# Building a nanobody interface on ClpS: aromatics around an acidic residue

The target is ClpS, the ATP-dependent Clp protease adapter protein, here from Planctomycetota. The site poses a mixed chemical problem. Greasy side chains (Met39, Phe41, Val43, Ala44, Leu47, Phe96) sit beside Pro38, but Asp40 and Glu54 bring negative charge, Arg94 brings positive charge, and Gln58 is polar. A binder has to cover the grease without leaving the polar groups unsatisfied.

Nothing here was measured at the bench: the structures and the effects on binding are all computed.

Target sequence: MSVPQIAAPAKENEAARREKPRRAPRYRVLLHNDHVTPMDFVVAMLLRHFHKTEHEAQRLTWEAHTRKVSLIAVLPLEQAEFRVAQVHAIARPRKFPLTLTYEPEE

Starting nanobody: QVQLVESGGGLVQAGGSLRLSCAASERTSGIITMGWFRQAPGKEREFVAAILWFSGSTDYADSVKGRFTISRDNNKNTISLQMNSLKPEDTAVYYCAALEFYVPKPRAEDYQHWGQGTQVTVSS

Numbering runs sequentially along each chain, not by an antibody scheme. In the starting model, the binder's Phe54 (CDR2) covered the target's Val43, Leu47, Glu54 and Gln58, its Ser55 hydrogen-bonded to Asp40, and its Tyr102 (CDR3) lay against Pro38, Phe41 and Phe96. Each variant below was built on the incumbent, meaning the best design up to that point.

## 1. T33I/L52F/S57R

Under T33I/L52F/S57R, predicted affinity for the target went up. Binder position 33 (CDR1) and position 57 (CDR2) had no steady target contact before or after. Position 52 (CDR2) touched the target's Asp40 both as Leu and as Phe. The larger aromatic ring may simply cover more surface there, but the three replacements were not separated. All three were carried forward.

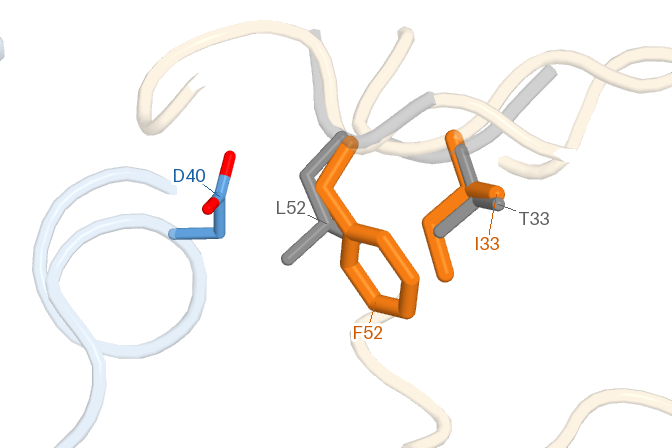
Close-up of L52F and T33I, with the old side chains in gray, the new ones in orange and the target's Asp40 in blue. In every panel, a dashed line is a polar contact in that particular model; the text goes by what most predictions agree on, which may be fewer bonds.

## 2. I31V/Y102R

The I31V/Y102R variant showed much reduced predicted binding to the target. In the incumbent, the binder's Ile31 (CDR1) only grazed the target's Glu54, while Tyr102 lay against Pro38, Asp40, Phe41 and Phe96. The variant could not be placed reliably, so its new contacts can't be read. A likely factor is that charged Arg is a poor stand-in for an aromatic ring beside Phe41 and Phe96. The incumbent stayed.

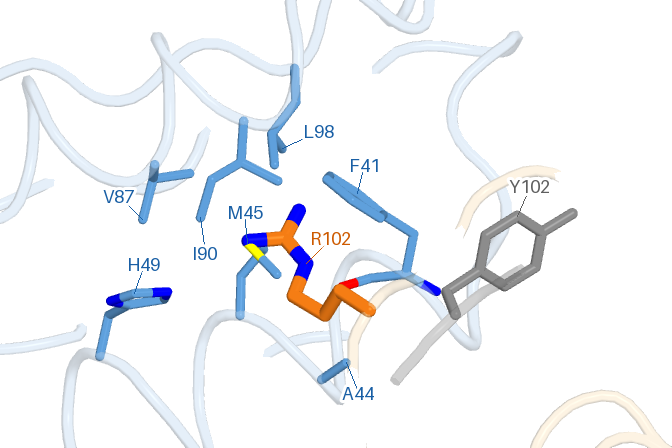
Close-up of Y102R, the variant laid onto the earlier design's pose, with the target's Phe41, Ala44, Met45, His49, Val87, Ile90 and Leu98.

## 3. S29Q/F52L/W53G

Here's my read on S29Q/F52L/W53G: probably a large loss in predicted affinity against the incumbent. Binder Gln29 (CDR1) gained contact with the target's Thr53, and Leu52 still met Asp40. Gly53 (CDR2) kept only a light touch, on Asp40 and Gln58. Elsewhere, the binder's Phe54 picked up Met39 but let go of Glu54, and the backbone hydrogen bond from Glu100 (CDR3) to Arg48 disappeared. Trading two aromatics for smaller side chains probably cost coverage. None of the three was kept.

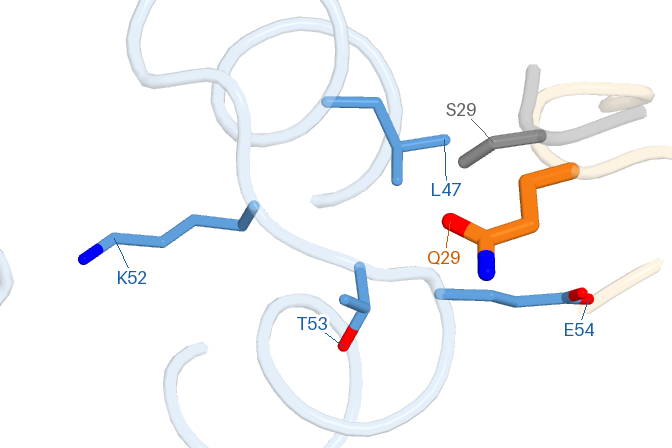
Close-up of S29Q, with the target's Leu47, Lys52, Thr53 and Glu54.

## 4. R27K/S29L/I32N

What R27K/S29L/I32N did to predicted binding was weaken it relative to the incumbent. All three positions are in CDR1. Residue 27 had no steady contact either way, and Leu29 swapped a faint touch on the target's Glu54 for faint ones on Arg94 and Phe96. Ile32 had rested on Ala44; Asn32 instead hydrogen-bonded to the backbone of Met39 and Asp40. The polar side chain probably gave up greasy contact for those bonds, though the whole binder also sat differently, which blurs the comparison. The incumbent stood.

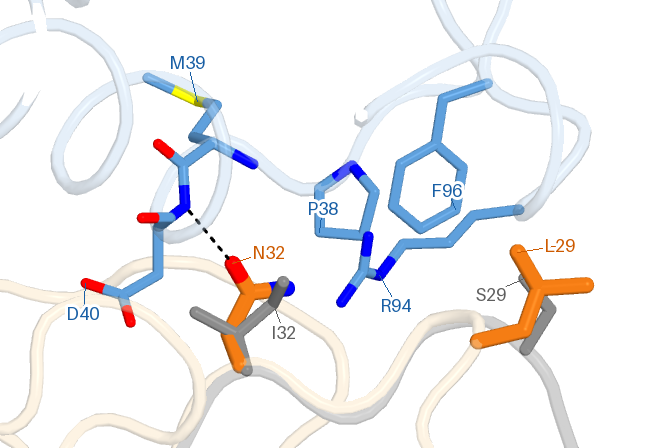
Close-up of I32N and S29L, the old binder laid onto the new pose, with the target's Pro38, Met39, Asp40, Arg94 and Phe96.

## 5. G30L/F54Q/F101Y

With G30L/F54Q/F101Y, predicted binding came out far weaker than for the incumbent. Binder Gln54 kept the backbone hydrogen bond to the target's Asp40 and contact with Val43 and Gln58, and its side chain added hydrogen bonds to Glu54 and Gln58. Leu30 (CDR1) made only light contacts, and Tyr101 (CDR3) touched Arg48 less than Phe101 had. Extra hydrogen bonds probably did not repay the lost aromatic surface. The variant was dropped.

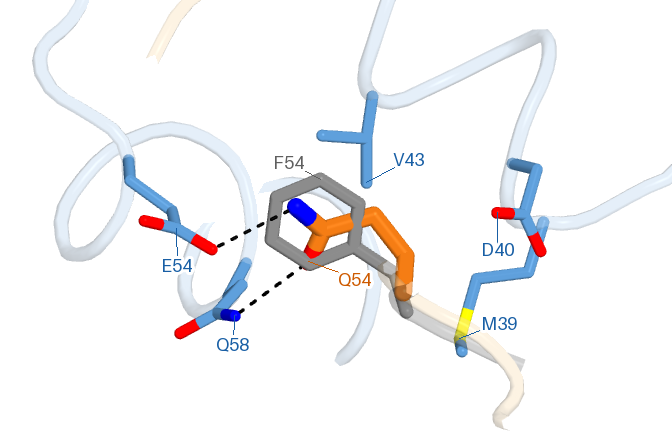
Close-up of F54Q, with the target's Met39, Asp40, Val43, Glu54 and Gln58.

## 6. F54V/E100D/Y102H

Scored the F54V/E100D/Y102H variant; predicted verdict, strongly detrimental against the incumbent. The binder's Phe54 had covered the target's Val43, Glu54 and Gln58, Glu100 had reached Arg48 through its backbone, and Tyr102 had covered Pro38, Asp40, Phe41 and Phe96. The model offered no dependable placement afterward. Val is much smaller than Phe, which may have left a gap, but the three changes can't be told apart. The incumbent was unchanged.

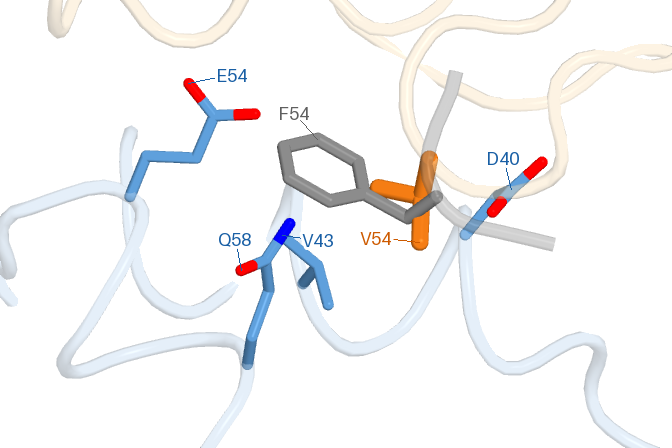
Close-up of F54V, with the target's Asp40, Val43, Glu54 and Gln58.

## 7. F52M/F54L

Under F52M/F54L, predicted affinity for the target fell sharply below the incumbent's. Both binder residues are in CDR2: Phe52 had lain on the target's Asp40, and Phe54 on Val43, Glu54 and Gln58. Met and Leu are still greasy, but neither is aromatic, so greasiness alone was probably not enough. With no trustworthy pose, the contacts can't say which change mattered more. Neither was kept.

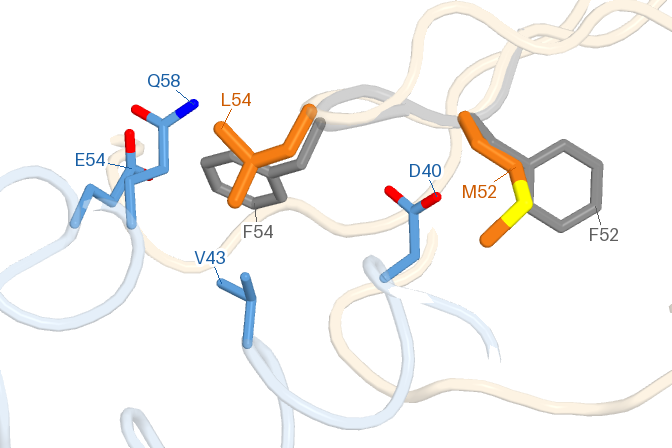
Close-up of F54L and F52M, the variant laid onto the earlier design's pose, with the target's Asp40, Val43, Glu54 and Gln58.

## 8. F54Y/S55Y/Y102W

The F54Y/S55Y/Y102W variant showed reduced predicted binding to the target compared with the incumbent. Binder Tyr54 kept every contact of Phe54 and added a hydrogen bond to the target's Glu54, while Trp102 touched the same residues as Tyr102. Tyr55 (CDR2) kept its backbone bond to Asp40 and spread over Met39, Val43 and Thr61, but lost Ser55's side-chain hydrogen bond to Asp40. That lost bond may be part of the cost. The incumbent remained.

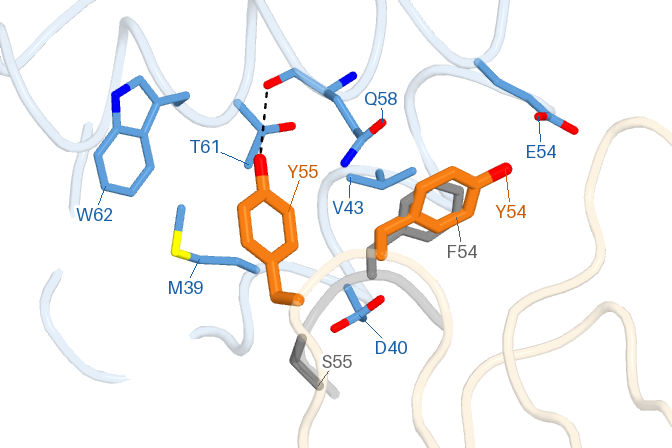
Close-up of F54Y and S55Y, with the target's Met39, Asp40, Val43, Glu54, Gln58, Thr61 and Trp62.

## 9. R27K/F54S/Y102W

Here's my read on R27K/F54S/Y102W: probably a steep loss in predicted affinity from the incumbent. The binder's Arg27 had no steady contact to lose. Phe54 had its coverage of the target's Val43, Glu54 and Gln58, and Ser is small and polar, a likely poor match for that job. The variant's pose was unreliable, so Trp102's share is unknown. Nothing was carried over.

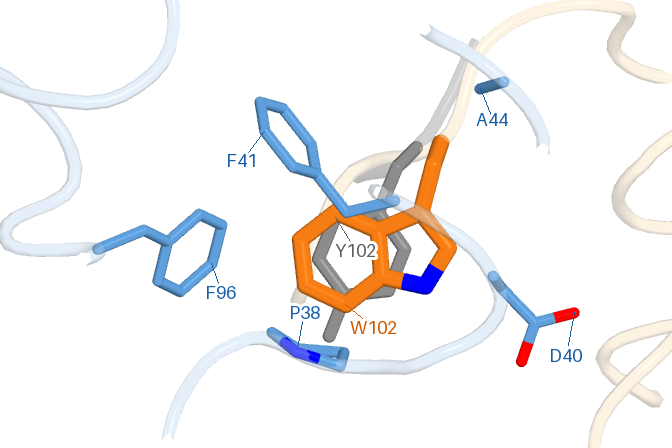
Close-up of Y102W, the variant laid onto the earlier design's pose, with the target's Pro38, Asp40, Phe41, Ala44 and Phe96.

## 10. S29T/S55Y

What S29T/S55Y did to predicted binding was weaken it against the incumbent. Binder Thr29 firmed up the contact with the target's Glu54, and Phe54 gained a backbone hydrogen bond to Gln58. Tyr55 again reached Met39 and Thr61 and again lacked Ser55's side-chain bond to Asp40. As in the other S55Y variant, the bulky ring added contacts without a predicted benefit; losing the small hydroxyl side chain may explain it. The incumbent held.

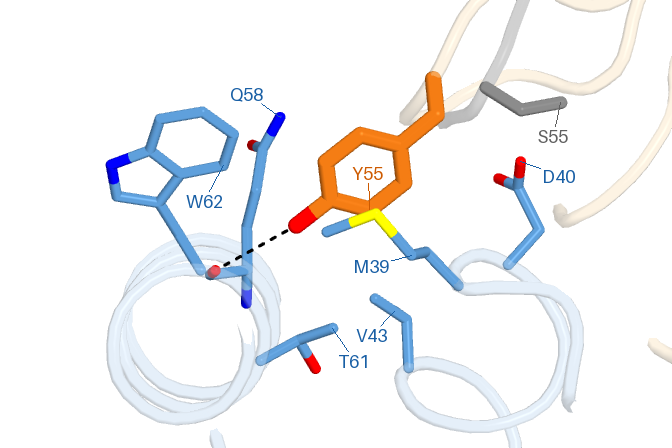
Close-up of S55Y, with the target's Met39, Asp40, Val43, Gln58, Thr61 and Trp62.

## 11. F54I/S55N/E100W

With F54I/S55N/E100W, predicted binding came out far weaker than for the incumbent. The changes hit three anchors at once: the binder's Phe54 on the target's Val43, Glu54 and Gln58, Ser55 on Asp40, and Glu100's backbone on Arg48. Ile lacks Phe's aromatic ring, a plausible contributor. No dependable pose emerged to divide the blame. The incumbent stayed.

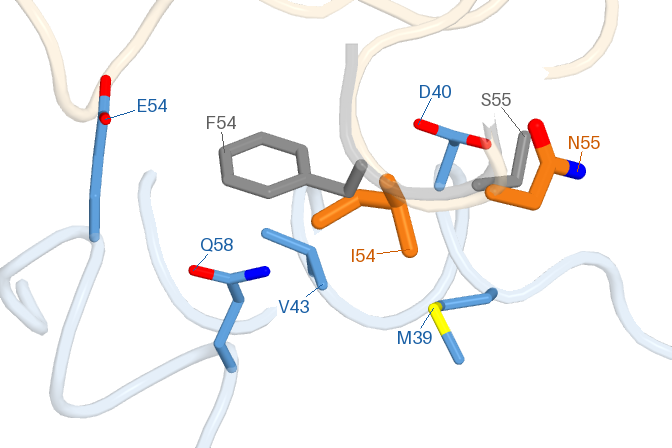
Close-up of F54I and S55N, the variant laid onto the earlier design's pose, with the target's Met39, Asp40, Val43, Glu54 and Gln58.

## 12. F54I/F101Y

Scored the F54I/F101Y variant; predicted verdict, heavily detrimental compared with the incumbent. The binder's Phe101 had rested on the target's Arg48, and Tyr keeps the ring while adding a hydroxyl. F54I is the larger change in character, since it removes an aromatic, and so the likelier culprit. The new pose was too uncertain to confirm that. Both replacements were discarded.

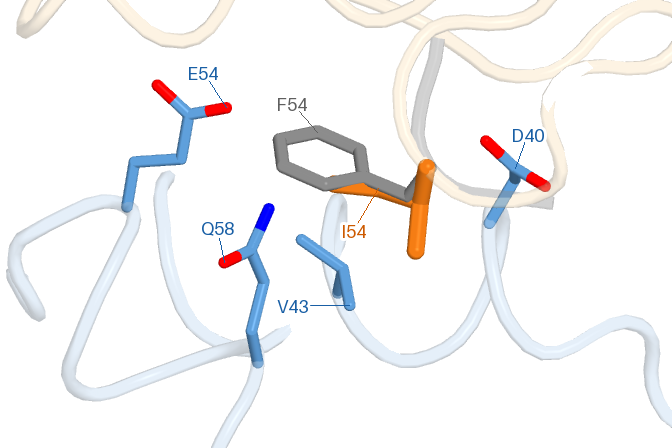
Close-up of F54I, with the target's Asp40, Val43, Glu54 and Gln58.

## 13. F52P/F54W/S55G

Under F52P/F54W/S55G, predicted affinity for the target dropped far below the incumbent's. This rewrote three neighboring CDR2 residues. Trp54 stayed aromatic but is bigger than Phe, and Gly55 has no side chain to hydrogen-bond with the target's Asp40. Pro52 probably also stiffened the loop. The variant had no reliable placement, so these effects stay tangled. The incumbent was retained.

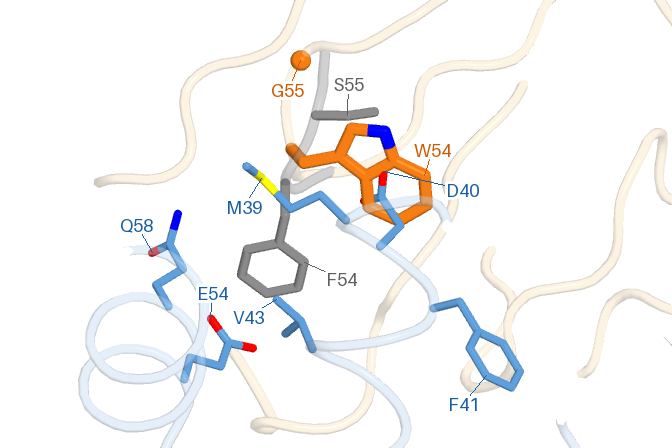
Close-up of F54W and S55G, the variant laid onto the earlier design's pose, with the target's Met39, Asp40, Phe41, Val43, Glu54 and Gln58.

## 14. F54L/Y102W

The F54L/Y102W variant showed greatly reduced predicted binding to the target relative to the incumbent. The binder's Phe54 and Tyr102 had covered opposite groups: Val43, Glu54 and Gln58 for one, Pro38, Phe41 and Phe96 for the other, with Asp40 touched by both. Leu offers less surface than Phe, a likely weakness, while Trp102's effect can't be isolated without a credible pose. Neither was adopted.

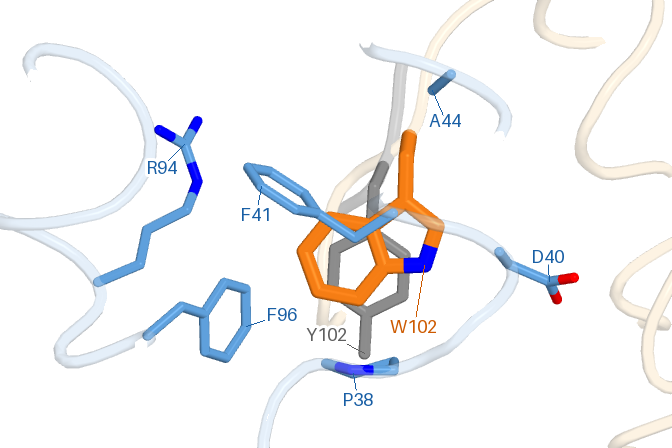
Close-up of Y102W, with the target's Pro38, Asp40, Phe41, Ala44, Arg94 and Phe96.

## 15. F52Y/F54L/Y102S

Here's my read on F52Y/F54L/Y102S: probably a large loss in predicted affinity versus the incumbent. Tyr52 kept an aromatic ring near the target's Asp40, but Leu54 and Ser102 both shrank the binder's main contact residues. Ser in particular probably covers little of Pro38, Phe41 and Phe96. The model settled on no firm pose. The incumbent carried on.

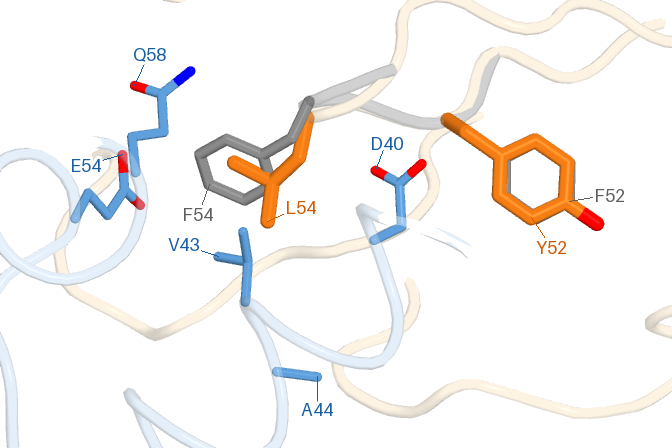
Close-up of F54L and F52Y, the variant laid onto the earlier design's pose, with the target's Asp40, Val43, Ala44, Glu54 and Gln58.

## 16. R27M/F54Q/Y102K

What R27M/F54Q/Y102K did to predicted binding was weaken it severely against the incumbent. The binder lost both big aromatics, Phe54 and Tyr102, to a polar and a charged side chain. Lys, like Arg earlier, probably sits badly beside the target's Phe41 and Phe96. The pose was not dependable, and Met27 replaced a residue without steady contacts. The variant was rejected.

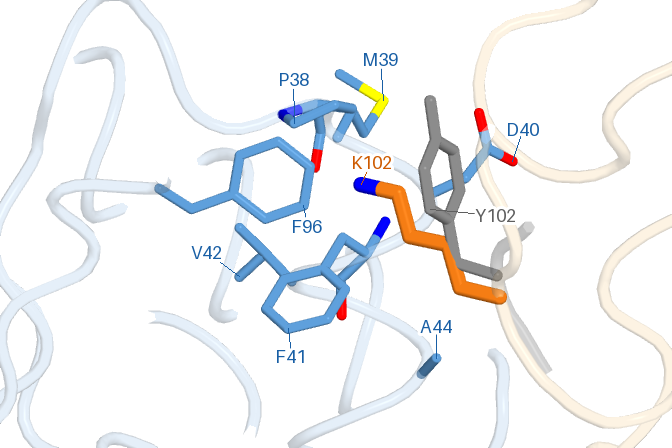
Close-up of Y102K, the variant laid onto the earlier design's pose, with the target's Pro38, Met39, Asp40, Phe41, Val42, Ala44 and Phe96.

## 17. F54I/S55H

With F54I/S55H, predicted binding came out far weaker than for the incumbent. The binder's Ser55 had hydrogen-bonded to the target's Asp40 through both backbone and side chain. His is polar too, but much bulkier, and may not fit where Ser did. F54I came along again, so the loss can't be pinned on either, and no solid pose was available. The incumbent stayed in place.

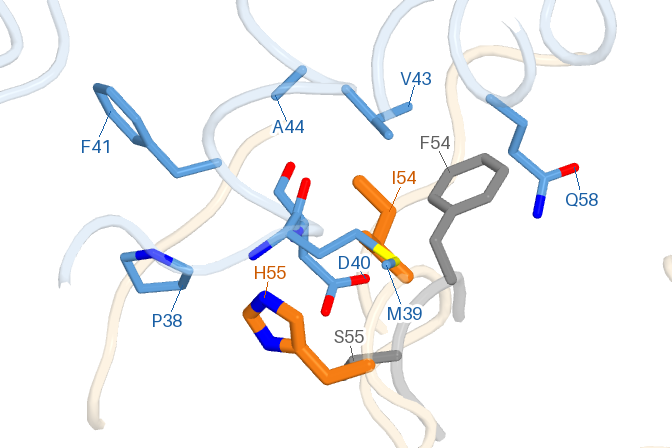
Close-up of F54I and S55H, the variant laid onto the earlier design's pose, with the target's Pro38, Met39, Asp40, Phe41, Val43, Ala44 and Gln58.

## 18. S29A/F52Y/Y102N

Scored the S29A/F52Y/Y102N variant; predicted verdict, strongly detrimental against the incumbent. Here the binder's Phe54 was untouched, so keeping it was not sufficient. Ser29 had only brushed the target's Glu54. Asn102 is polar and not aromatic, a probable mismatch for Pro38, Phe41 and Phe96, though F52Y may have contributed. The variant's pose was unclear. No change was kept.

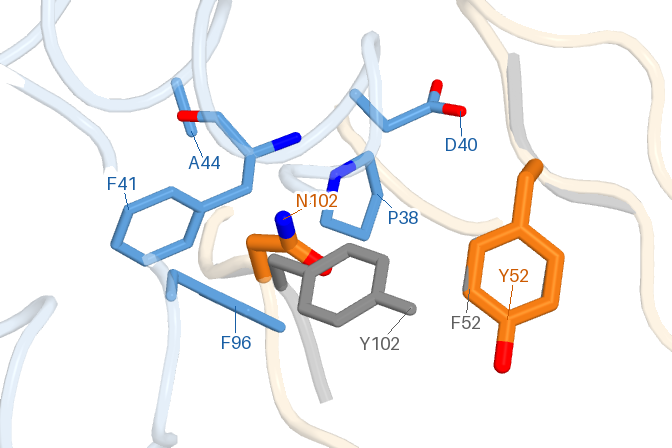
Close-up of Y102N and F52Y, the variant laid onto the earlier design's pose, with the target's Pro38, Asp40, Phe41, Ala44 and Phe96.

## 19. T28I/F101D

Under T28I/F101D, predicted affinity for the target went up relative to the incumbent. The contacts don't explain it: the binder's Thr28 (CDR1) lost a faint touch on the target's Glu54, and Phe101 gave up its contact with Arg48, with no steady contact replacing either. An acidic residue near a basic one might help through longer-range attraction, but that is a guess. Both replacements were carried forward.

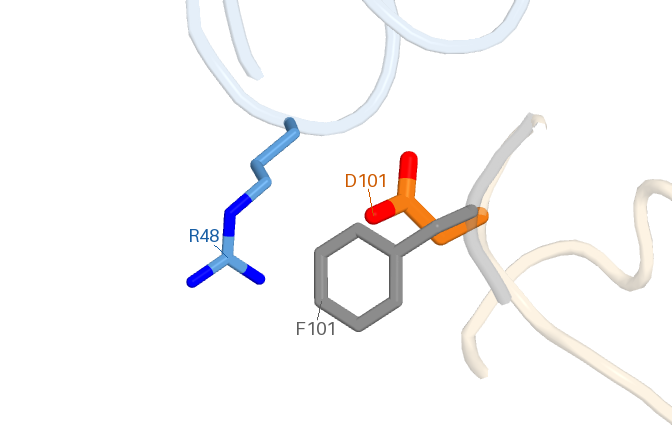
Close-up of F101D, with the target's Arg48.

## The final design

The overall best is the last variant, carrying T28I, T33I, L52F, S57R and F101D. Its affinity is predicted to be far better than the starting design's, with a confidently modeled interface.

Final nanobody: QVQLVESGGGLVQAGGSLRLSCAASERISGIIIMGWFRQAPGKEREFVAAIFWFSGRTDYADSVKGRFTISRDNNKNTISLQMNSLKPEDTAVYYCAALEDYVPKPRAEDYQHWGQGTQVTVSS

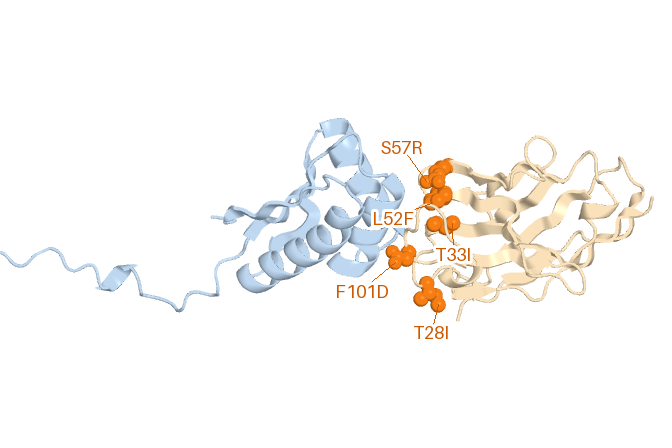
The whole final complex, with the target in pale blue, the binder in pale orange and the side chains that differ from the start as orange spheres.

## What this target wants from a binder

The predictions favor two aromatic anchors. Binder position 54 wants Phe over the target's Val43, Glu54 and Gln58: aliphatic, polar and even other aromatic replacements all appeared in losing variants. Position 102 wants Tyr against Pro38, Asp40, Phe41 and Phe96; avoid charged or small polar side chains, and don't assume Trp is equivalent. Phe at 52 looks best over Asp40, and a small Ser at 55 keeps its hydrogen bonds to that same residue. A greasy Ile at 32 suits Ala44 better than Asn appeared to.

In the final model, the binder's Arg27 also forms a salt bridge with the target's Glu54, which argues for keeping that positive charge. Positions 28, 33, 57 and 101 tolerated change, and the predicted gains included replacements there without steady contacts. Every variant combined several replacements, so treat each of these preferences as a strong hint rather than an isolated effect.